# Designing a minibinder against an LRR domain protein

The target is the Disease resistance R13L4/SHOC-2-like LRR domain-containing protein from Ecdysozoa.

Target sequence: MGANKLTSLPSVIDRLQKLEIFYLGGNQITSVPESLGNLLNLTYLALCDNKLETLPTSFGNLSKLRTLSLHNNQIKVLPVEIVTLQNLDNLSLRNNPLVTRFVNNVQFIPPSLKELAARVVRISLEEDSYLEKVPPILHRYLRSATTCVNPKCKGVYFEARAEHVKFTDFCGKFRIPLLQYLCSPHCTTSDPAVAITSESETEEEPQPSSSRMQRVLLG

Starting binder: MDAFEAALDQLADFMEENPDLQKIAIFMGPDDDGEAVMRAYLSDPNGNPPYRLKFILDELLEEEQ

Folding the sequences together gives this model.
Amino acid sequence: MGANKLTSLPSVIDRLQKLEIFYLGGNQITSVPESLGNLLNLTYLALCDNKLETLPTSFGNLSKLRTLSLHNNQIKVLPVEIVTLQNLDNLSLRNNPLVTRFVNNVQFIPPSLKELAARVVRISLEEDSYLEKVPPILHRYLRSATTCVNPKCKGVYFEARAEHVKFTDFCGKFRIPLLQYLCSPHCTTSDPAVAITSESETEEEPQPSSSRMQRVLLG
Amino acid sequence: MDAFEAALDQLADFMEENPDLQKIAIFMGPDDDGEAVMRAYLSDPNGNPPYRLKFILDELLEEEQ
């Protein structure tokens, strides 16, 4: 059992930019760093038979990924960014405790005054304008904003984010719980005030992302 | 974990010394004798020349204590 010490991936992984196939199955990995999403040439990633509970949102950057094996882990939700993987045609999720409905017990920590002010700057001013009007010491912070995934709101967030689980129908049989990060609890494509399964997501049959997902294996 | 990091670091050095290699695969798991190994497979786009590297992680970890 020589691989039982693998609980995380070291930062040296960033040096392996040409890596195409990465098999890490059968280890004790509990988390995967965001930097794994920098390996843009990955086509095959096996993380099966580990102790994963979540995946980083950076997995949405793995545009060449065709196969992602996640079976036999402790995953309850996947990041919503997984839907951006246009070449993904094999996703194995068998034997994971995937949630079947969204429970509305999520605590929202409101943004600080600094974050509220920074959101206003990023929403109100283009980059050219705020770089001229704001002291340089704040430029790095202002650039760190993440755009809310809700296309209707056009908001941003920095550290204070709301969580919402969206269920997406892959392969026509099962709804996969996808975790979204939103700028506020009321900023969602569905109503987060009701603790429901997101059956309304199964009504969006003409989703281009669902046509790109060719195979999902659920246990 | 120091052994896995060392193996990846050595592989990265090898890749930097051989910039023509592209088709790179890494497999982590026990060999036929049950030892923890990292295997790396490298070649140019046409599969030439094929390199098969094996890093025996149990040796790099020494006796556990």

All structures and effects on binding described here are a model's predictions, plausible but not measured.

## The binder's loops and pairing strand

Q: What does D58->S, in a binder loop, do to the starting design?

A: It is predicted to be harmless but no help. Neither aspartate nor serine keeps hold of the target, so the lost charge probably matters little. The starting design remains the current lead.

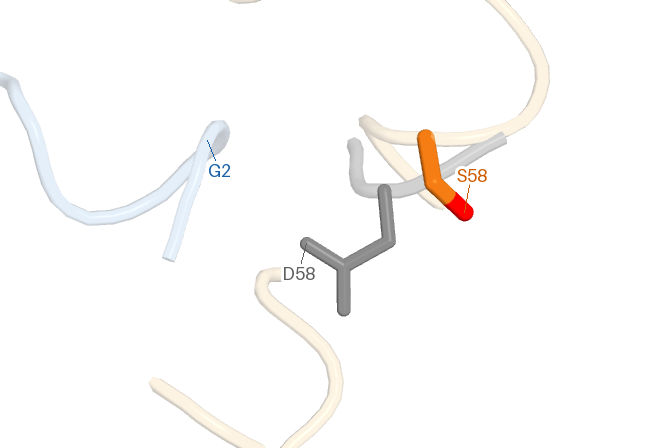
D58->S near target G2, with the old side chain in gray, the new one in orange and the target in blue. Only one of the repeated predictions is pictured each time, with dashes for its possible hydrogen bonds; only those that persist from model to model count as bonds in the text.

Q: How does Q22->N/A25->F fare, on the binder's first strand, which pairs with a target strand?

A: This variant is expected to hurt and is dropped. Position 22 only grazes target K18 and E20 either way. Phenylalanine keeps alanine's contact with target I21 and adds E20, which also gains a salt bridge to binder K23. These added contacts do not explain the setback.

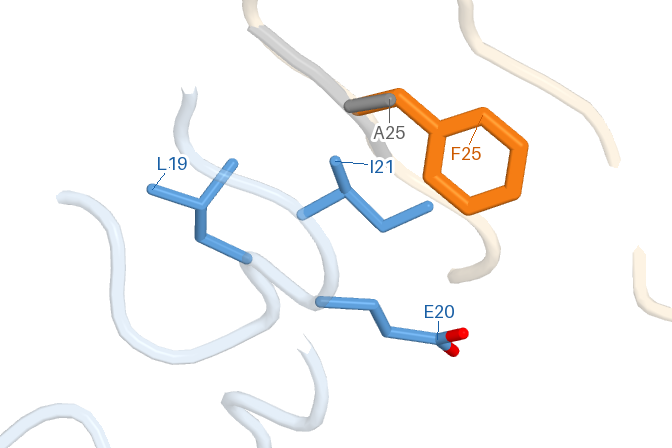
A25->F beside target L19, E20 and I21.

Q: What about I26->V/E64->W, which trims a strand residue and enlarges one near the binder's C-terminus?

A: Predicted binding hardly moves, and the current lead stays. Valine, like isoleucine, rests against target L19 and F22 and makes backbone hydrogen bonds to I21 and Y23. Tryptophan reaches target L6 where glutamate had no lasting contact, but the pair brings no net gain.

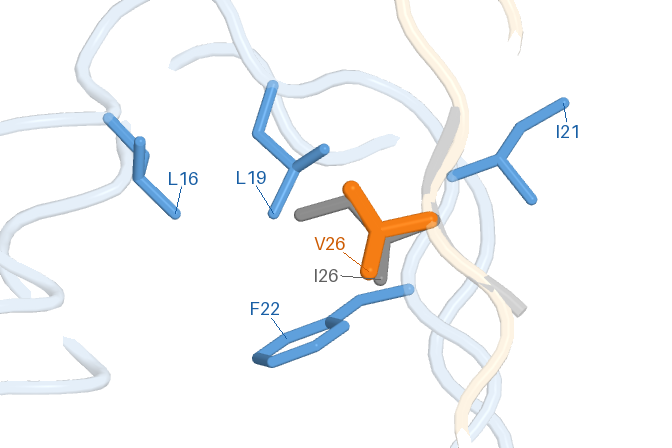
I26->V among target L16, L19, I21 and F22.

Q: Does it matter if M1->E/Q22->R puts charges at the binder's N-terminus and on its strand?

A: Yes, the variant is less likely to bind, by the model, and is set aside. Position 1 loses its faint touch on target L6 and S8, while position 22 still brushes target E20 but no longer K18. Such marginal contacts say little about which replacement is responsible.

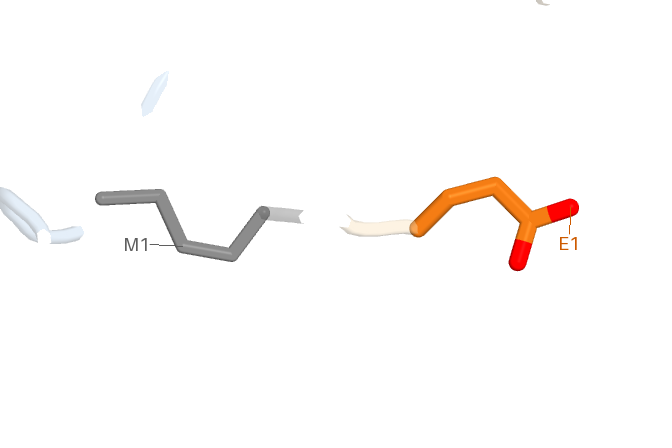
M1->E, with the old binder laid onto the new pose and no target residue close enough to draw.

Q: And E64->Y on its own?

A: The prediction is neutral, so glutamate stays. Neither side chain settles on the target, so an aromatic ring in this loop does not automatically find a partner.

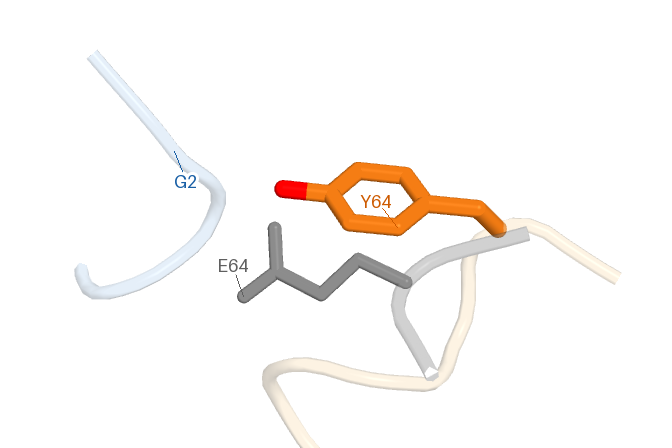
E64->Y near target G2, with the old binder laid onto the new pose.

Q: How does the strand respond to Q22->E/A25->L?

A: The pair is predicted to weaken binding and is not kept. Position 22 still skims target K18 and E20, and leucine meets target I21 as alanine does, but binder M28 loses target L6. Both variants that enlarge A25 fare worse, which may reflect a preference for a small residue, though both also replace Q22.

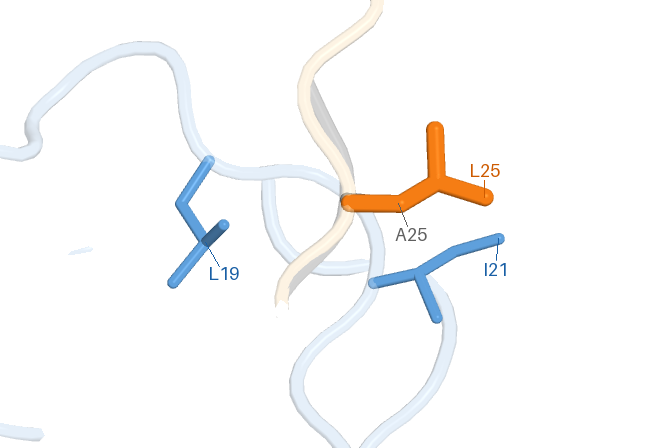
A25->L beside target L19 and I21.

Q: What happens when I24->E puts an acid on the same strand?

A: It is predicted to be harmful, so isoleucine stays. Backbone hydrogen bonds to target E20 and I21 survive, as does contact with L19, but packing against K18 goes. Binder M15 and M28 also lose target L16 and L6, respectively. A carboxylate is costly to strip of water and probably suits these leucine-rich surroundings poorly.

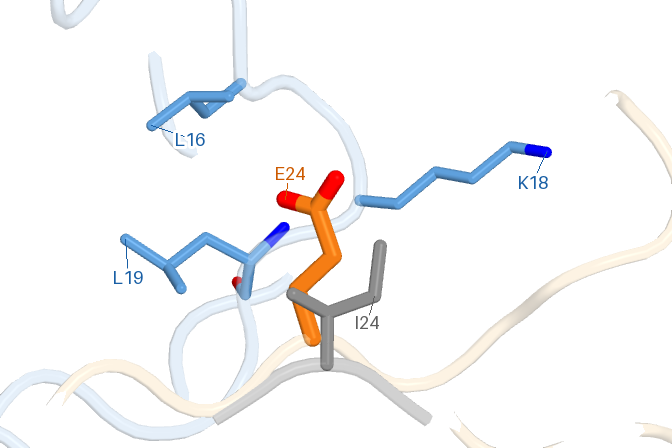
I24->E with target L16, K18 and L19.

## The helix and the sheet

Q: On the binder's first helix, what comes of E16->Q?

A: No real change in binding is expected, and the current lead stands. The salt bridge with target R15 becomes a hydrogen bond. Binder D9 and D13 also pair with that arginine in the current lead, which may make this charge dispensable.

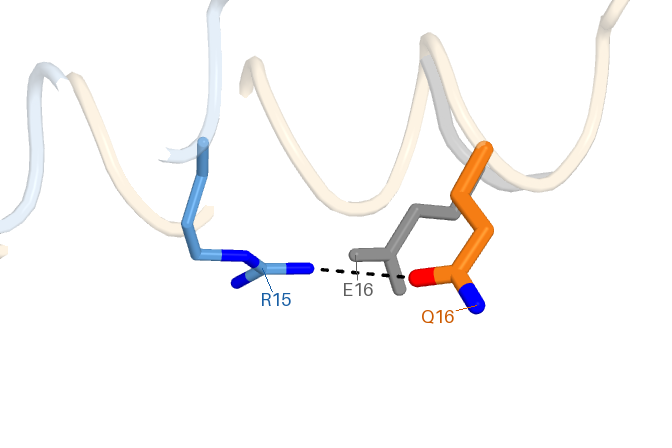
E16->Q facing target R15.

Q: What does F27->H/A36->F do, with replacements on the binder's first and second strands?

A: The model finds it about as likely to bind as the current lead, and it is not adopted. Histidine keeps target Y23 but gives up I21. Where A36 merely grazes target A3, phenylalanine lies against N4, K5 and L6, and binder D58 gains a hydrogen bond to target N4. Gains and losses may cancel, or each may be unimportant.

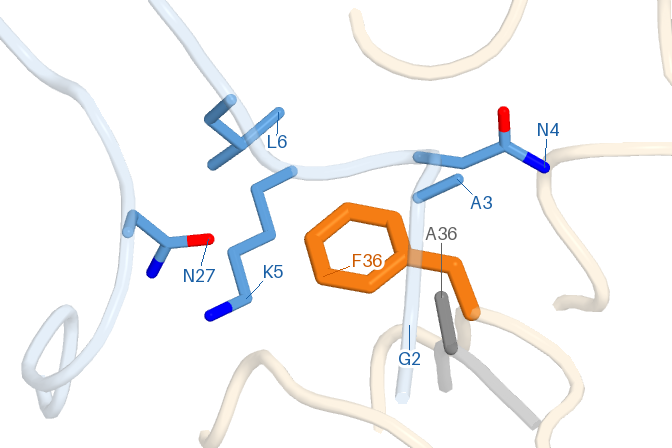
A36->F near target A3, N4, K5 and L6.

Q: How about L8->I/M28->L, exchanging hydrophobic residues on the helix and first strand?

A: This variant is predicted to strengthen binding and becomes the current lead. Isoleucine retains target P10, V12 and I13 and also reaches L16. Binder L28 keeps methionine's packing against target L6 and L24 and its backbone pairing with Y23, adding a backbone hydrogen bond to target N27. The new shapes may fit these nonpolar surfaces more closely, but neither replacement can take the credit alone.

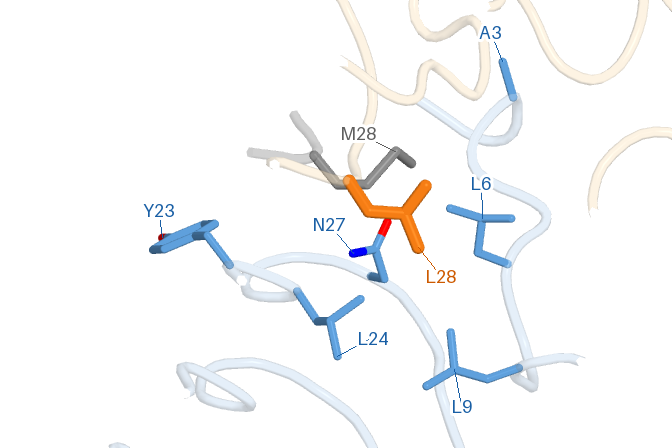
M28->L among target L6, Y23, L24 and N27.

Q: With I8 and L28 carried forward, what does Q22->K do?

A: It is predicted to be harmless, without earning a place. Lysine, like glutamine, has only a glancing contact with target K18 and E20. That tolerance hints that the earlier setbacks involving Q22 came from the accompanying replacements, although those variants put different residues here.

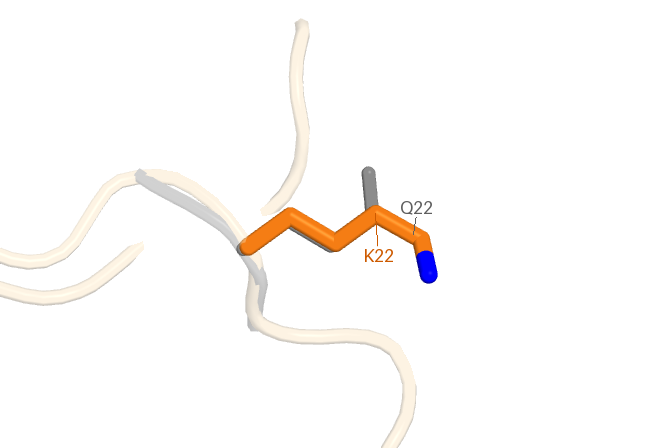
Q22->K, with no target residue near enough to draw.

Q: What follows from I8->A on the helix?

A: Binding is predicted to weaken sharply, and isoleucine is retained. Packing across target P10, V12, I13 and L16 shrinks to a light touch on V12 and L16. Alanine's methyl group is presumably too short to cover a hydrophobic patch that leucine and isoleucine both reach.

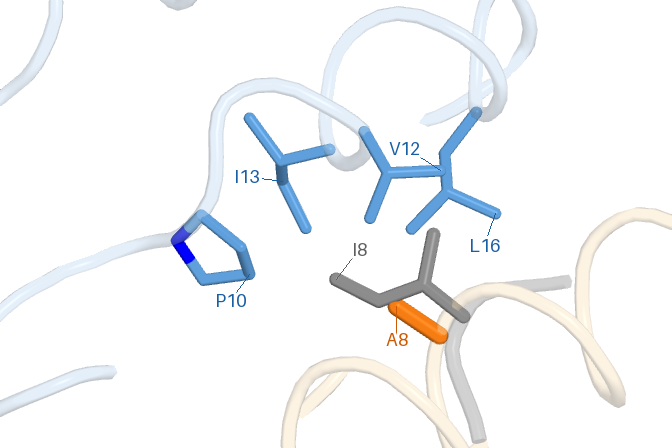
I8->A opposite target P10, V12, I13 and L16.

Q: What of G29->E/P30->Y, farther along the first strand?

A: It is expected neither to help nor to hurt, and is left behind. Glutamate loses glycine's slight contact with target N27. Tyrosine trades proline's contact with target N4 for packing on K5 and a hydrogen bond to the backbone of L6. Again, new contacts near the target's N-terminus bring no clear benefit.

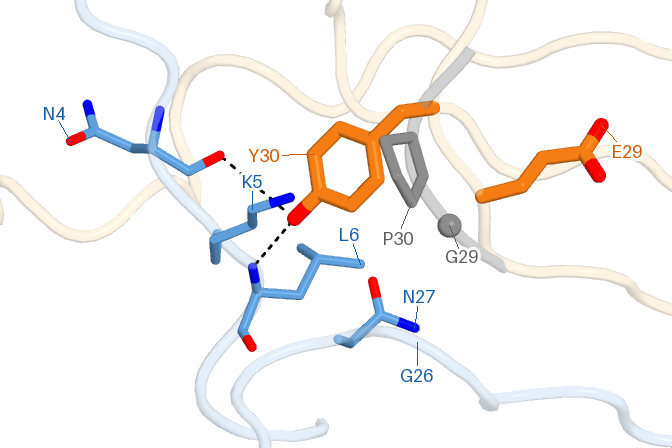
G29->E/P30->Y near target N4, K5, L6 and N27.

## Around target L19, and an outlying binder loop

Q: Does I24->L, which only moves a branch in the side chain, make a difference?

A: It is predicted to be helpful, and this variant becomes the current lead. Leucine keeps target K18 and L19 and adds L16, while binder K23 gains a salt bridge to target E20. Position 24 retains its backbone hydrogen bond to target E20 but loses the one to I21. Binder M15 also leaves target L16, and binder P19 loses its backbone hydrogen bond to target K18. A better hydrophobic fit plausibly outweighs these losses.

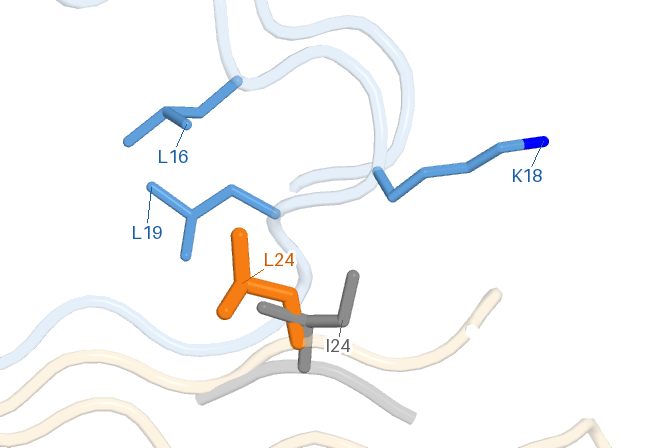
I24->L with target L16, K18 and L19.

Q: With binder L24 in place, what does P45->K do in a loop?

A: Predicted binding is essentially unchanged, so proline stays. Neither residue has a lasting contact with the target, which probably explains the indifference.

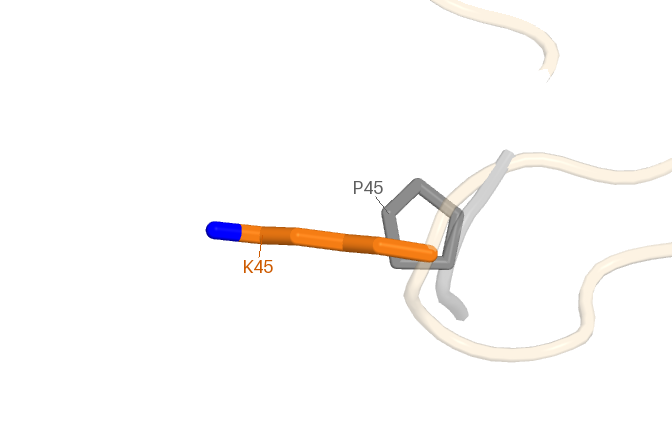
P45->K, with no target residue close enough to show.

Q: And if L24->Y puts an aromatic ring on the binder's strand?

A: The variant is far less likely to bind, by the model, and is rejected. Tyrosine keeps target K18 and L19 but loses L16, and the salt bridge from binder K23 to target E20 disappears. The contacts given up with I24->L return. Since this pattern resembles isoleucine's, contacts alone do not explain so large a drop. The bulky ring or its hydroxyl may fit poorly.

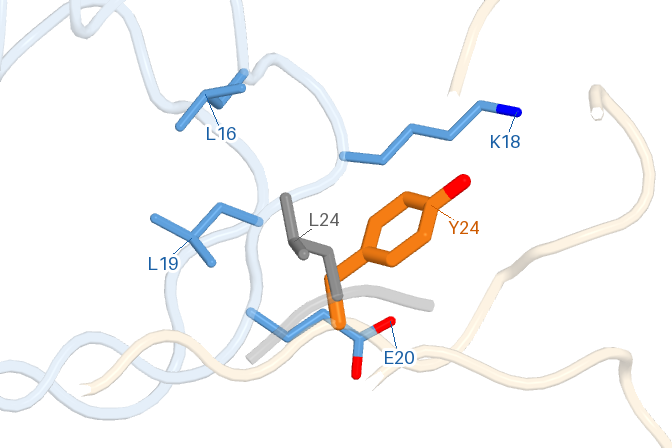
L24->Y beside target L16, K18, L19 and E20.

## What the target wants from a binder

The best design carries L8->I/I24->L/M28->L. The model is confident in its interface and finds it far more likely to bind than the start.

Final binder: MDAFEAAIDQLADFMEENPDLQKLAIFLGPDDDGEAVMRAYLSDPNGNPPYRLKFILDELLEEEQ

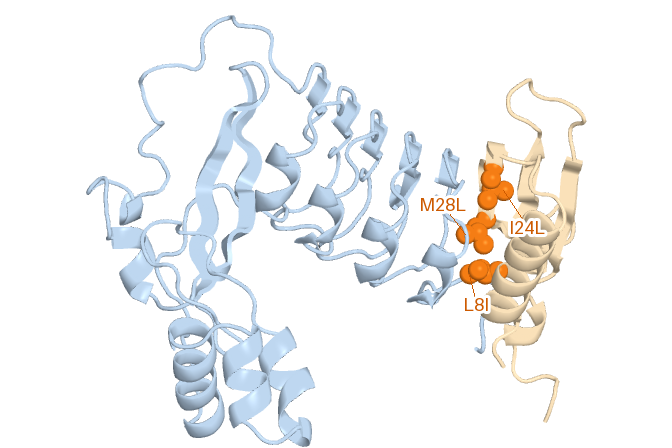
The final complex, with the target in pale blue, the binder in pale orange and side chains that differ from the start as orange spheres.

The predictions favor a helix and a strand that together cover the target's nonpolar surface. On the helix, binder position 8 calls for a substantial aliphatic side chain against target P10, V12, I13 and L16, flanked by binder F4 and L11. Binder D9, D13 and E16 offer acids to target R15, though glutamine is tolerated at 16.

On the strand, the favored design pairs its backbone with target E20, I21 and Y23 and presents aliphatic side chains at binder positions 24, 26 and 28. Leucine is the best of those tried at 24, isoleucine or apparently valine serves at 26, and leucine at 28 is favored in combination with I8.

The predictions argue against alanine at binder position 8, against glutamate or tyrosine at 24 and, less certainly, against enlarging A25. Replacements in outlying loops and extra aromatic contacts near the target's N-terminus offer no predicted gain.